Substitutions in a nanobody modelled against a molybdate-binding protein

The target was the substrate-binding protein of a molybdate ABC transporter from Tumebacillus, possibly just one domain of it. The site combined strands, helices and the loops beside them, and the binder was a nanobody of 118 residues.

Target sequence: MKKSWLLLPIAGLLALGCATAEPVVQKEEIILSAAASLAEPLETIKANFEKEHKDVAVTINLGASGTLQKQIEQGAPADLFWSAGKGQMDALEKQGLLVDGTRRDAAVNRLVLIVPSEGKQASALTSLADLAKPDINKIGLGTPETVPAGKYAQEALTHEGVWDVVQPKGVFGKDVKQVLTYVERGDVDAGIVYRSDALSSNKVKIAVTAPEASHSPIVYPLAVLKQTKHQEKSQKLLDYLTNEQSQAILEKAGFDKK

Starting nanobody: QVQLVESGGGLVQPGGSLRLSCVASGFTVSDYVMNWFRQAPGKEREFVAGVVSRDGRTYYADSVKGRFTVSRDDAKNTVYLQMNSLKPEDTGVYYCKRQGRRVNDVLWGQGTQVTVSS

The two are predicted to dock like this:
Amino acid sequence: MKKSWLLLPIAGLLALGCATAEPVVQKEEIILSAAASLAEPLETIKANFEKEHKDVAVTINLGASGTLQKQIEQGAPADLFWSAGKGQMDALEKQGLLVDGTRRDAAVNRLVLIVPSEGKQASALTSLADLAKPDINKIGLGTPETVPAGKYAQEALTHEGVWDVVQPKGVFGKDVKQVLTYVERGDVDAGIVYRSDALSSNKVKIAVTAPEASHSPIVYPLAVLKQTKHQEKSQKLLDYLTNEQSQAILEKAGFDKK
Amino acid sequence: QVQLVESGGGLVQPGGSLRLSCVASGFTVSDYVMNWFRQAPGKEREFVAGVVSRDGRTYYADSVKGRFTVSRDDAKNTVYLQMNSLKPEDTGVYYCKRQGRRVNDVLWGQGTQVTVSS
């Protein structure tokens, strides 16, 4: 009868069995441990990669490169590492923790001289040496001993032969964000920051890009880790991160291909 | 509200066992890499064990391999750490961590004290 047919829920059991028995699509999860400075371009690149590779889920583990390095050495889950510094990757390579042949300097940053985007500029600035001009009075810099961008700035200004003249003009910030703020507010005539910092603000403009030869390389090495259990898919992600489409996204965020 | 709450710590003799629980609220644990870390007095926080979200791979620090087992109960939205053959060196505050998938997406619990002492 109708109730007995409903109480023998063949349709219910079949529907439940069919609905609950739909094949579970297992995605390979690839863990990218990456420098926090890469977070924004990585969100876009990850979304693009996952659209093209529906059998892969990319999990980004963001942090300071020294912290990520230590966690990898301790055996924490990671398939790739993208460092903000050469030294962290060198330490892993020296310990044999990389898959041979997978290390790449996959992004670089640039050191740039910035000025306020509006307001009067004392002089046309076409080289770092122009900071020595007598009408340039205050220059925003990171403190060289504690701020990496400040150390690169000291290297570049020393290479240009002007550090001794520029240093007394320095308004030293505790980090690159404070330097950027000094320039945005017009508290200094110019400042030195990373290109990625400059591009994050519409209140400053880039007057000069420091020559690459004037300072130590600002490189972001990338590699596949030996502990990976998904080497094929990790290699595919590596190749994708270094392809033209992904490099264009990084360039828009202020990074370059080496 | 998004949070992690650890429990199950306590005082245990060497060779004993404890099971830690990490209950998640506001998100699904199977969507994330979930890790256990520990911090001994005067030491930096160190990785102990982790479970990968989708394929269920597990990872262990060398110092705990064969003694500790990490697991996940999706129905209870909980991550466990079964700790066997405990040593005094295992003493510390144990933290549950959700790995970040986006900027500012990393989440830590408040920790649970484990003390291994005679």
């Amino acid at each position: 009868m109708k109730k007995s047919w409903l109480l023998l829920p063949i349709a219910g059991l079949l529907a439940l069995g069919c609905a609950t028995a739909e094949p579970v699509v297992q995605k390979e999860e690839i863990i990218l441990s990456a420098a926090a400075s890469l977070a924004e371009p990585l969100e876009t690149i990850k979304a693009n990669f996952e659209k093209e590779h529906k059998d892969v889920a990319v999990t980004i583990n963001l942090g300071a490169s020294g912290t990520l390095q230590k966690q990898i050495e301790q055996g924490a889950p990671a398939d790739l590492f993208w460092s903000a510094g050469k030294g962290q990757m060198d330490a892993l390579e020296k310990q044999g923790l990389l898959v041979d042949g997978t290390r790449r300097d996959a992004a670089v940053n640039r050191l740039v001289l910035i000025v306020p985007s509006e307001g009067k500029q004392a002089s046309a600035l076409t080289s770092l040496a122009d900071l020595a001009k007598p009408d340039i009075n205050k220059i925003g810099l990171g403190t060289p001993e504690t701020v990496p961008a400040g150390k690169y700035a000291q290297e570049a200004l020393t290479h240009e032969g002007v550090w001794d003249v520029v240093q007394p003009k320095g308004v030293f910030g505790k980090d690159v964000k404070q330097v950027l703020t000094y320039v945005e507010r017009g508290d200094v005539d110019a400042g030195i920051v990373y290109r990625s910092d400059a591009l994050s603000s519409n209140k400053v403009k880039i007057a000069v890009t420091a020559p690459e030869a004037s300072h130590s390389p600002i490189v972001y090495p990338l590699a596949v880790l030996k502990q990976t259990k998904h080497q094929e898919k990790s290699q595919k992600l590596l190749d994708y991160l270094t392809n033209e489409q992904s490099q264009a996204i990084l360039e828009k965020a202020g990074f370059d291909k080496k | 509200q998004v949070q992690l709450v650890e429990s199950g710590g306590g005082l245990v003799q060497p060779g004993g066992s404890l099971r830690l629980s990490c209950v998640a609220s506001g998100f699904t644990v199977s969507d994330y890499v979930m890790n256990w870390f520990r911090q001994a007095p005067g030491k930096e926080r160190e990785f102990v064990a982790g479970v990968v979200s989708r394929d269920g791979r597990t990872y262990y620090a060398d110092s705990v391999k064969g003694r500790f087992t990490v697991s996940r109960d999706d129905a209870k939205n909980t991550v466990y750490l079964q700790m066997n053959s405990l040593k005094p060196e295992d003493t510390g505050v144990y933290y549950c961590k959700r790995q970040g998938r986006r900027v500012n997406d990393v989440l830590w619990g408040q920790g649970t004290q484990v003390t291994v002492s005679s």

Numbering runs sequentially along each chain and follows no antibody scheme. Each effect reported here came from a computed assessment of a predicted structure, and nothing was measured.

On the target, the strands supplied E29, I31, N61 and L62, the helices A36, A39, K70, Q71 and Q74, and the loops G75 to D79 and H230. In the starting model, the nanobody's V33 and V52 lay against target I31 and P77, its framework F47 covered Q74 to P77, and its framework E44 formed a salt bridge with K70. Each mutant was made from, and compared with, the working design, meaning the best one so far.

The first mutant, R54F+R57E, was predicted to bind worse. Both positions are in CDR2. R54 had rested against target K27 and E29, with a backbone hydrogen bond to E29. R57 had formed a salt bridge with target D79, hydrogen bonded to H230 and the E29 backbone, and leaned on K229 and H230. The mutant could not be placed reliably on the target. A glutamate facing D79 was a plausible cause, but the two substitutions were not separated.

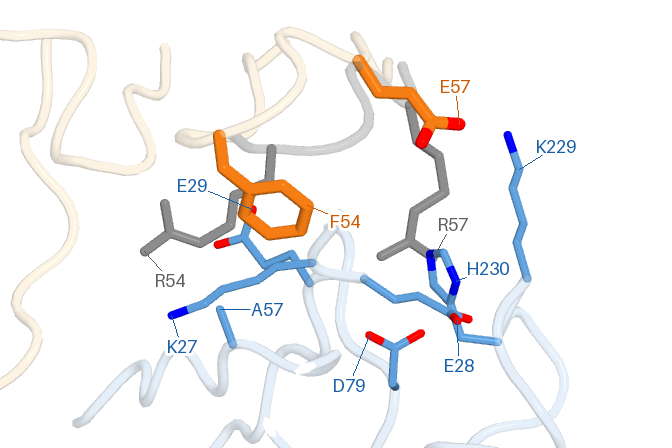
R54F+R57E near target K27, E29, D79 and H230, with old side chains in gray, new ones in orange and target residues in blue. In every panel, a dashed line is a polar contact in that particular model; the text follows the consensus of the predictions, so the two can differ.

R57S+G100Y was disfavored by the calculation. Serine is uncharged and probably too short to reach the partners of R57, while tyrosine added bulk in CDR3 where G100 had only grazed target T59, I60 and N61. No dependable binding geometry emerged, and either substitution could have been responsible.

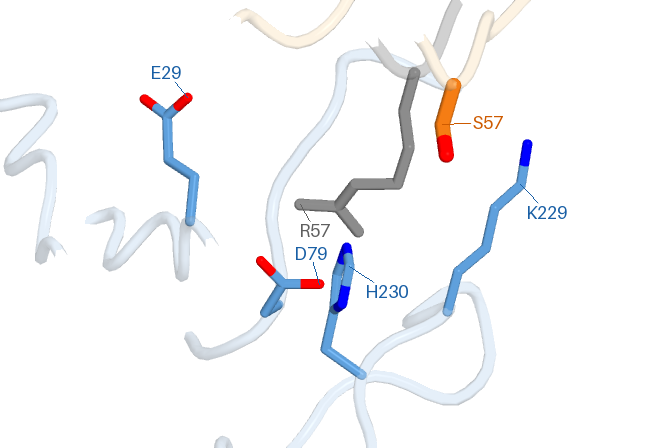
R57S with target E29, D79, K229 and H230.

R57K, on its own, was predicted to impair binding, and it too left the nanobody's placement uncertain. Lysine kept the positive charge, so charge alone was apparently insufficient. Arginine's longer side chain ends in a flat guanidinium group that donates hydrogen bonds in several directions, which probably let it engage target D79, H230 and the E29 backbone together.

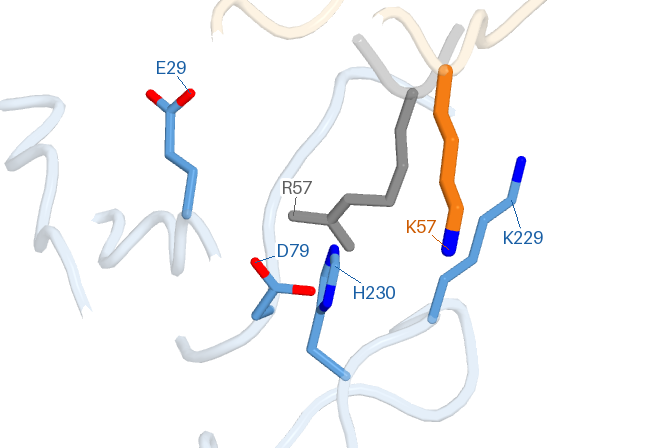
R57K with target E29, D79, K229 and H230.

V103L, in CDR3, was predicted to be harmless but no real help. Valine had touched target A39 and L62. Leucine retained only A39, while the nanobody's neighboring R102 picked up a contact with target E43. This looked like an even trade, and the working design stayed as it was.

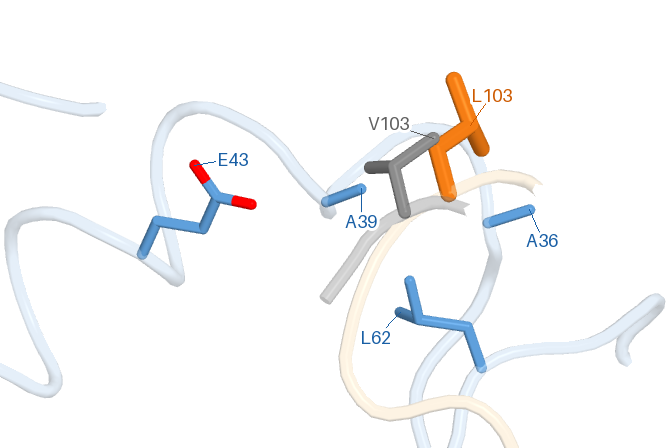
V103L with target A36, A39, E43 and L62.

D55L was computed to be unfavorable. This CDR2 aspartate had hydrogen bonded to target H230, which a leucine side chain cannot do. The mutant had no well-defined position on the target, so the lost bond was a reasonable explanation but remained an inference.

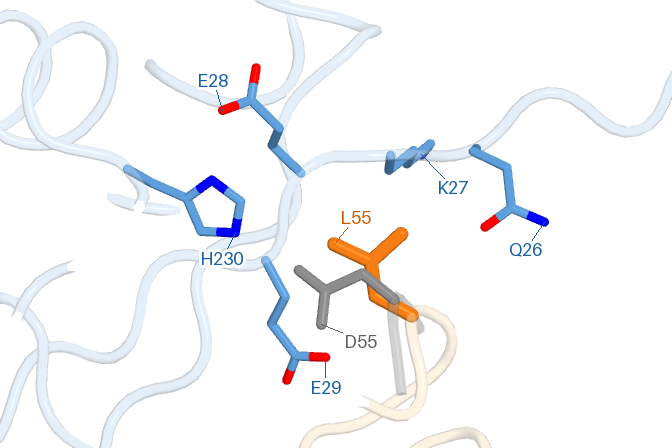
D55L laid onto the earlier design's pose, near target K27, E29 and H230.

The calculation disfavored Y59L+Q99S. The nanobody's Y59, in CDR2, had sat against target P77, and its Q99, in CDR3, against target N61. Both replacements were smaller and may have fallen short of those surfaces, although the model was too uncertain to show this or to divide the blame.

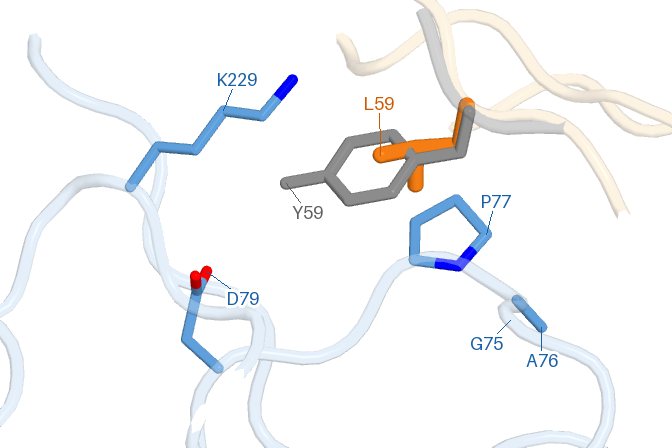
Y59L laid onto the earlier design's pose, near target G75, A76 and P77.

K97E, at the base of CDR3, was predicted to improve binding and became the working design. Lysine had only brushed target N61 and Q71, glutamate made no consistent contact with the target, and the nanobody's V103 lost its contact with L62. The contacts therefore did not explain the gain. The charge reversal may have acted indirectly, perhaps on how CDR3 sat.

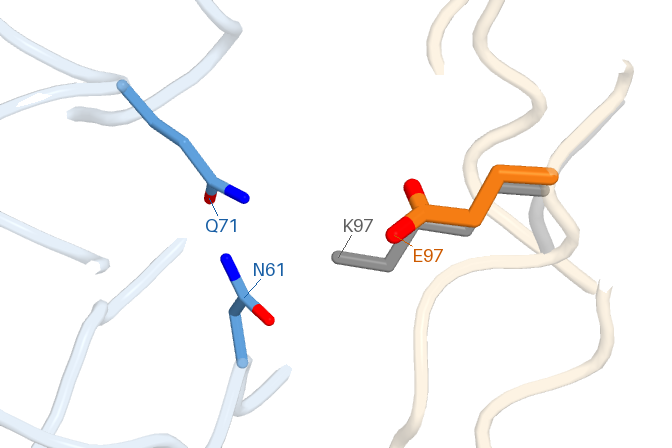
K97E with target N61 and Q71.

With E97 in place, R54I+G100V was predicted to bind about equally well and was not kept. R54 had been touching target E29 and A57. Isoleucine touched K27 and E29 and preserved the backbone hydrogen bond to E29, suggesting that this bond did not need an arginine. V100, like the glycine before it, only skimmed target I60, N61 and L62. Opposing effects of the two substitutions could not be excluded.

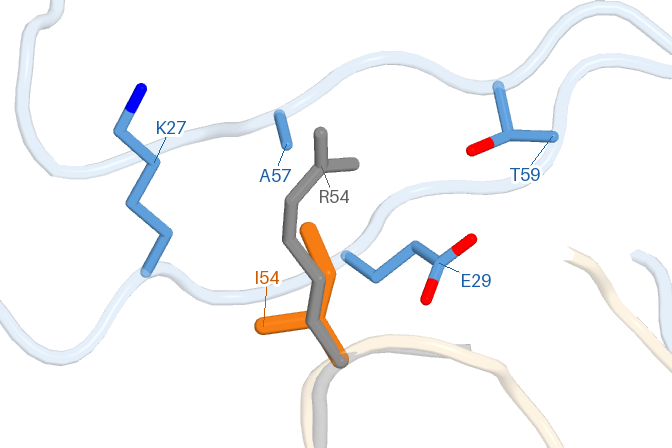
R54I with target K27, E29, A57 and T59.

R101L was predicted to be very harmful. This CDR3 arginine had made only glancing contact with target T59, I60 and L62, yet with leucine there the prediction failed to settle on a convincing complex. Those contacts did not account for so large a loss. The arginine may have supported the loop's shape or contributed through its charge.

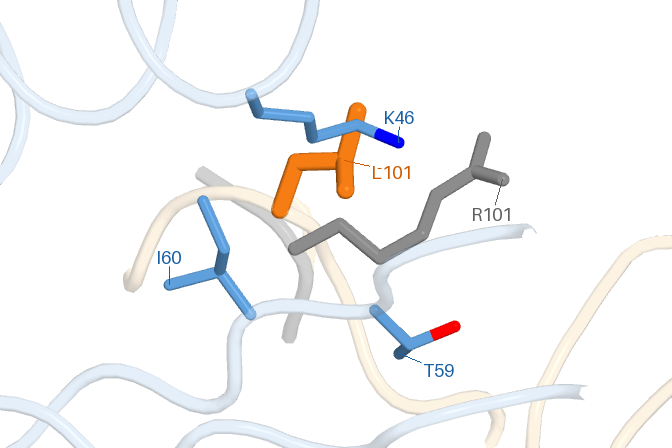
R101L with target K46, T59 and I60.

R57S+G100Y, now added to the E97 design, was strongly disfavored by the calculation. R57 had still been bonding to target D79, H230 and the E29 backbone, and G100 had still been barely in reach of I60 to L62. Again there was no trustworthy placement. Given the R57K result, removing the arginine probably contributed, and the tyrosine's own effect remained unknown.

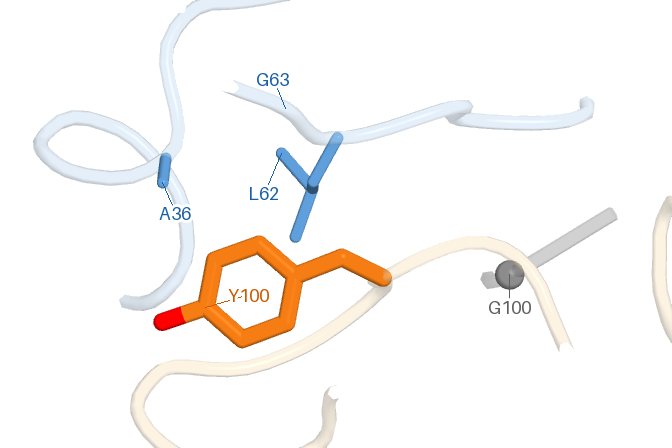
G100Y with target A36, L62 and G63.

S53K was predicted to bind far worse. This CDR2 serine had hydrogen bonded to target E29 through both its backbone and its side chain. A lysine might seem a natural partner for a glutamate, but the mutant could not be positioned with confidence. Most likely the close approach to E29 suited a short hydroxyl side chain and left little room for a long one.

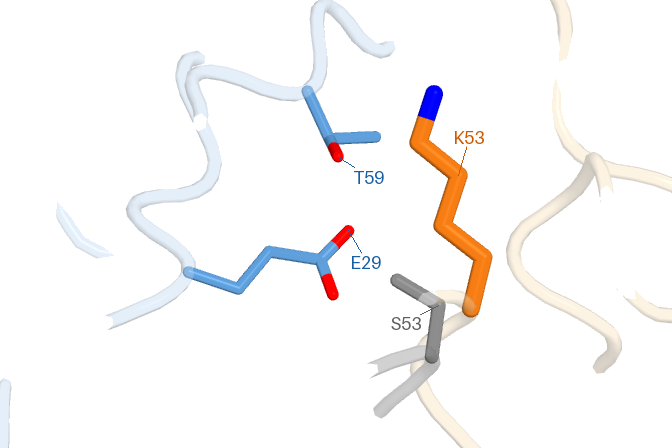
S53K with target E29 and T59.

D55L, repeated on the E97 design, was computed to be highly unfavorable. Here the aspartate had hydrogen bonded to target H230 while also lying near the like charge of E29. Leucine would have removed that repulsion, yet the complex was again poorly defined. The aspartate's polar interactions, or its influence on the CDR2 turn, apparently outweighed the cost of its charge.

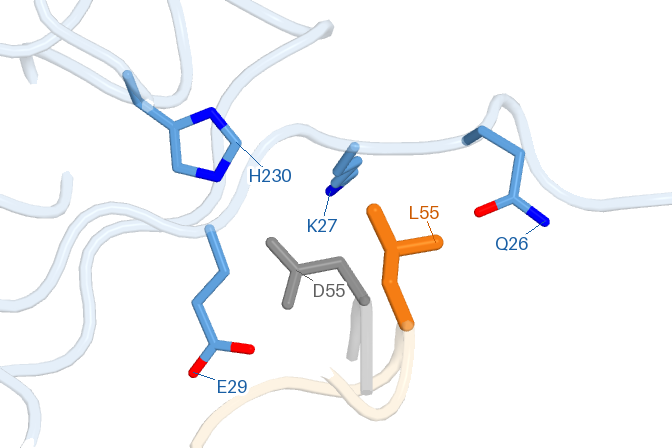
D55L laid onto the earlier design's pose, near target Q26, K27, E29 and H230.

Y59Q+Q99Y was favored by the calculation and joined K97E in the working design. Q59 kept the old tyrosine's contact with target P77 and added a hydrogen bond to the G75 backbone. Y99 kept the old glutamine's contact with target N61, extended it to P77 and hydrogen bonded to the P77 backbone. The nanobody's V103 also gained a contact with target A36. Unlike the earlier leucine and serine, both side chains combined reach with a polar tip, which probably suited this loop's exposed backbone. Neither could be credited alone.

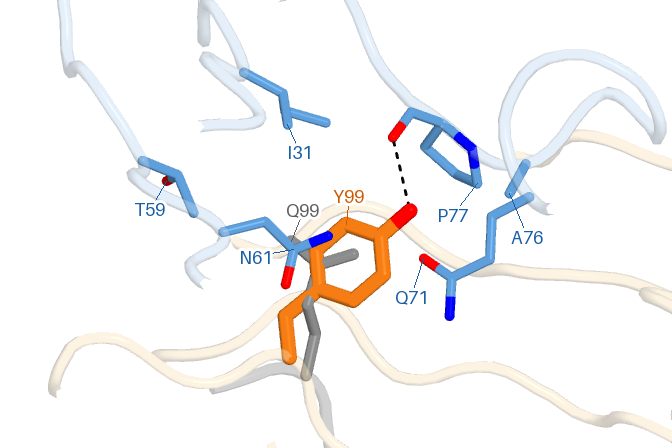
Q99Y with target I31, N61, Q71, A76 and P77.

G100A was predicted to be helpful and was carried forward. By now G100 had formed a backbone-to-backbone hydrogen bond with target L62. Alanine retained it and added a hydrogen bond from its backbone to target N61, although V103 lost its contact with A36. Since the new bond involved the main chain, the methyl group may have worked by steadying a flexible loop. Valine and tyrosine had been tried here only in pairs and on earlier designs, so they set no firm size limit.

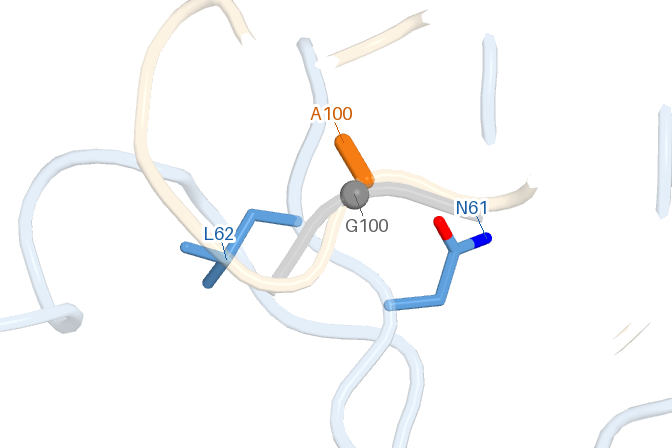
G100A with target N61 and L62.

The best design overall carried Y59Q+K97E+Q99Y+G100A. It was predicted to bind far better than the start, though its modelled interface was only moderately confident.

Final nanobody: QVQLVESGGGLVQPGGSLRLSCVASGFTVSDYVMNWFRQAPGKEREFVAGVVSRDGRTQYADSVKGRFTVSRDDAKNTVYLQMNSLKPEDTGVYYCERYARRVNDVLWGQGTQVTVSS

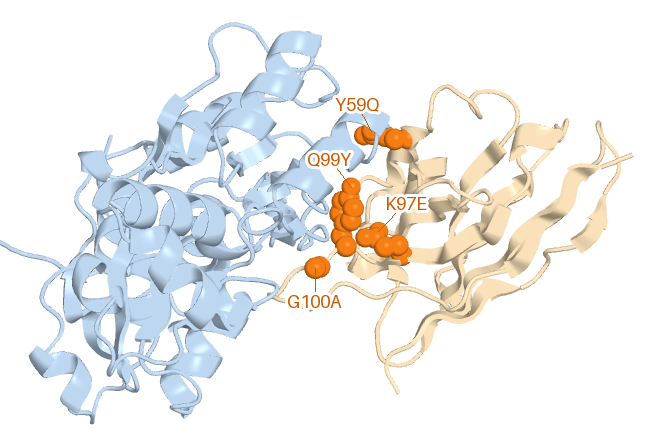
The whole final complex, with the target in pale blue, the nanobody in pale orange and the side chains that differ from the start as orange spheres.

For this target, the predictions favored a CDR2 with arginine at 57 to engage target D79, H230 and the E29 backbone, a small hydrogen-bonding serine at 53 beside E29, and aspartate at 55. Position 54 seemed more tolerant. Around target G75 to P77, they favored the pairing of Q59 and Y99, side chains able both to pack and to bond to backbone. In CDR3 they preferred alanine to glycine at 100, against target N61 and L62, along with E97 and R101 for reasons the contacts left open. The nanobody's V33, V52 and F47 supplied nonpolar contact around target I31 and P77, and its E44 paired with K70, but none of these was varied. The substitutions the predictions argued against were replacing R57, even with lysine, putting lysine at 53, putting leucine at 55 or 101, and shrinking 59 and 99 together.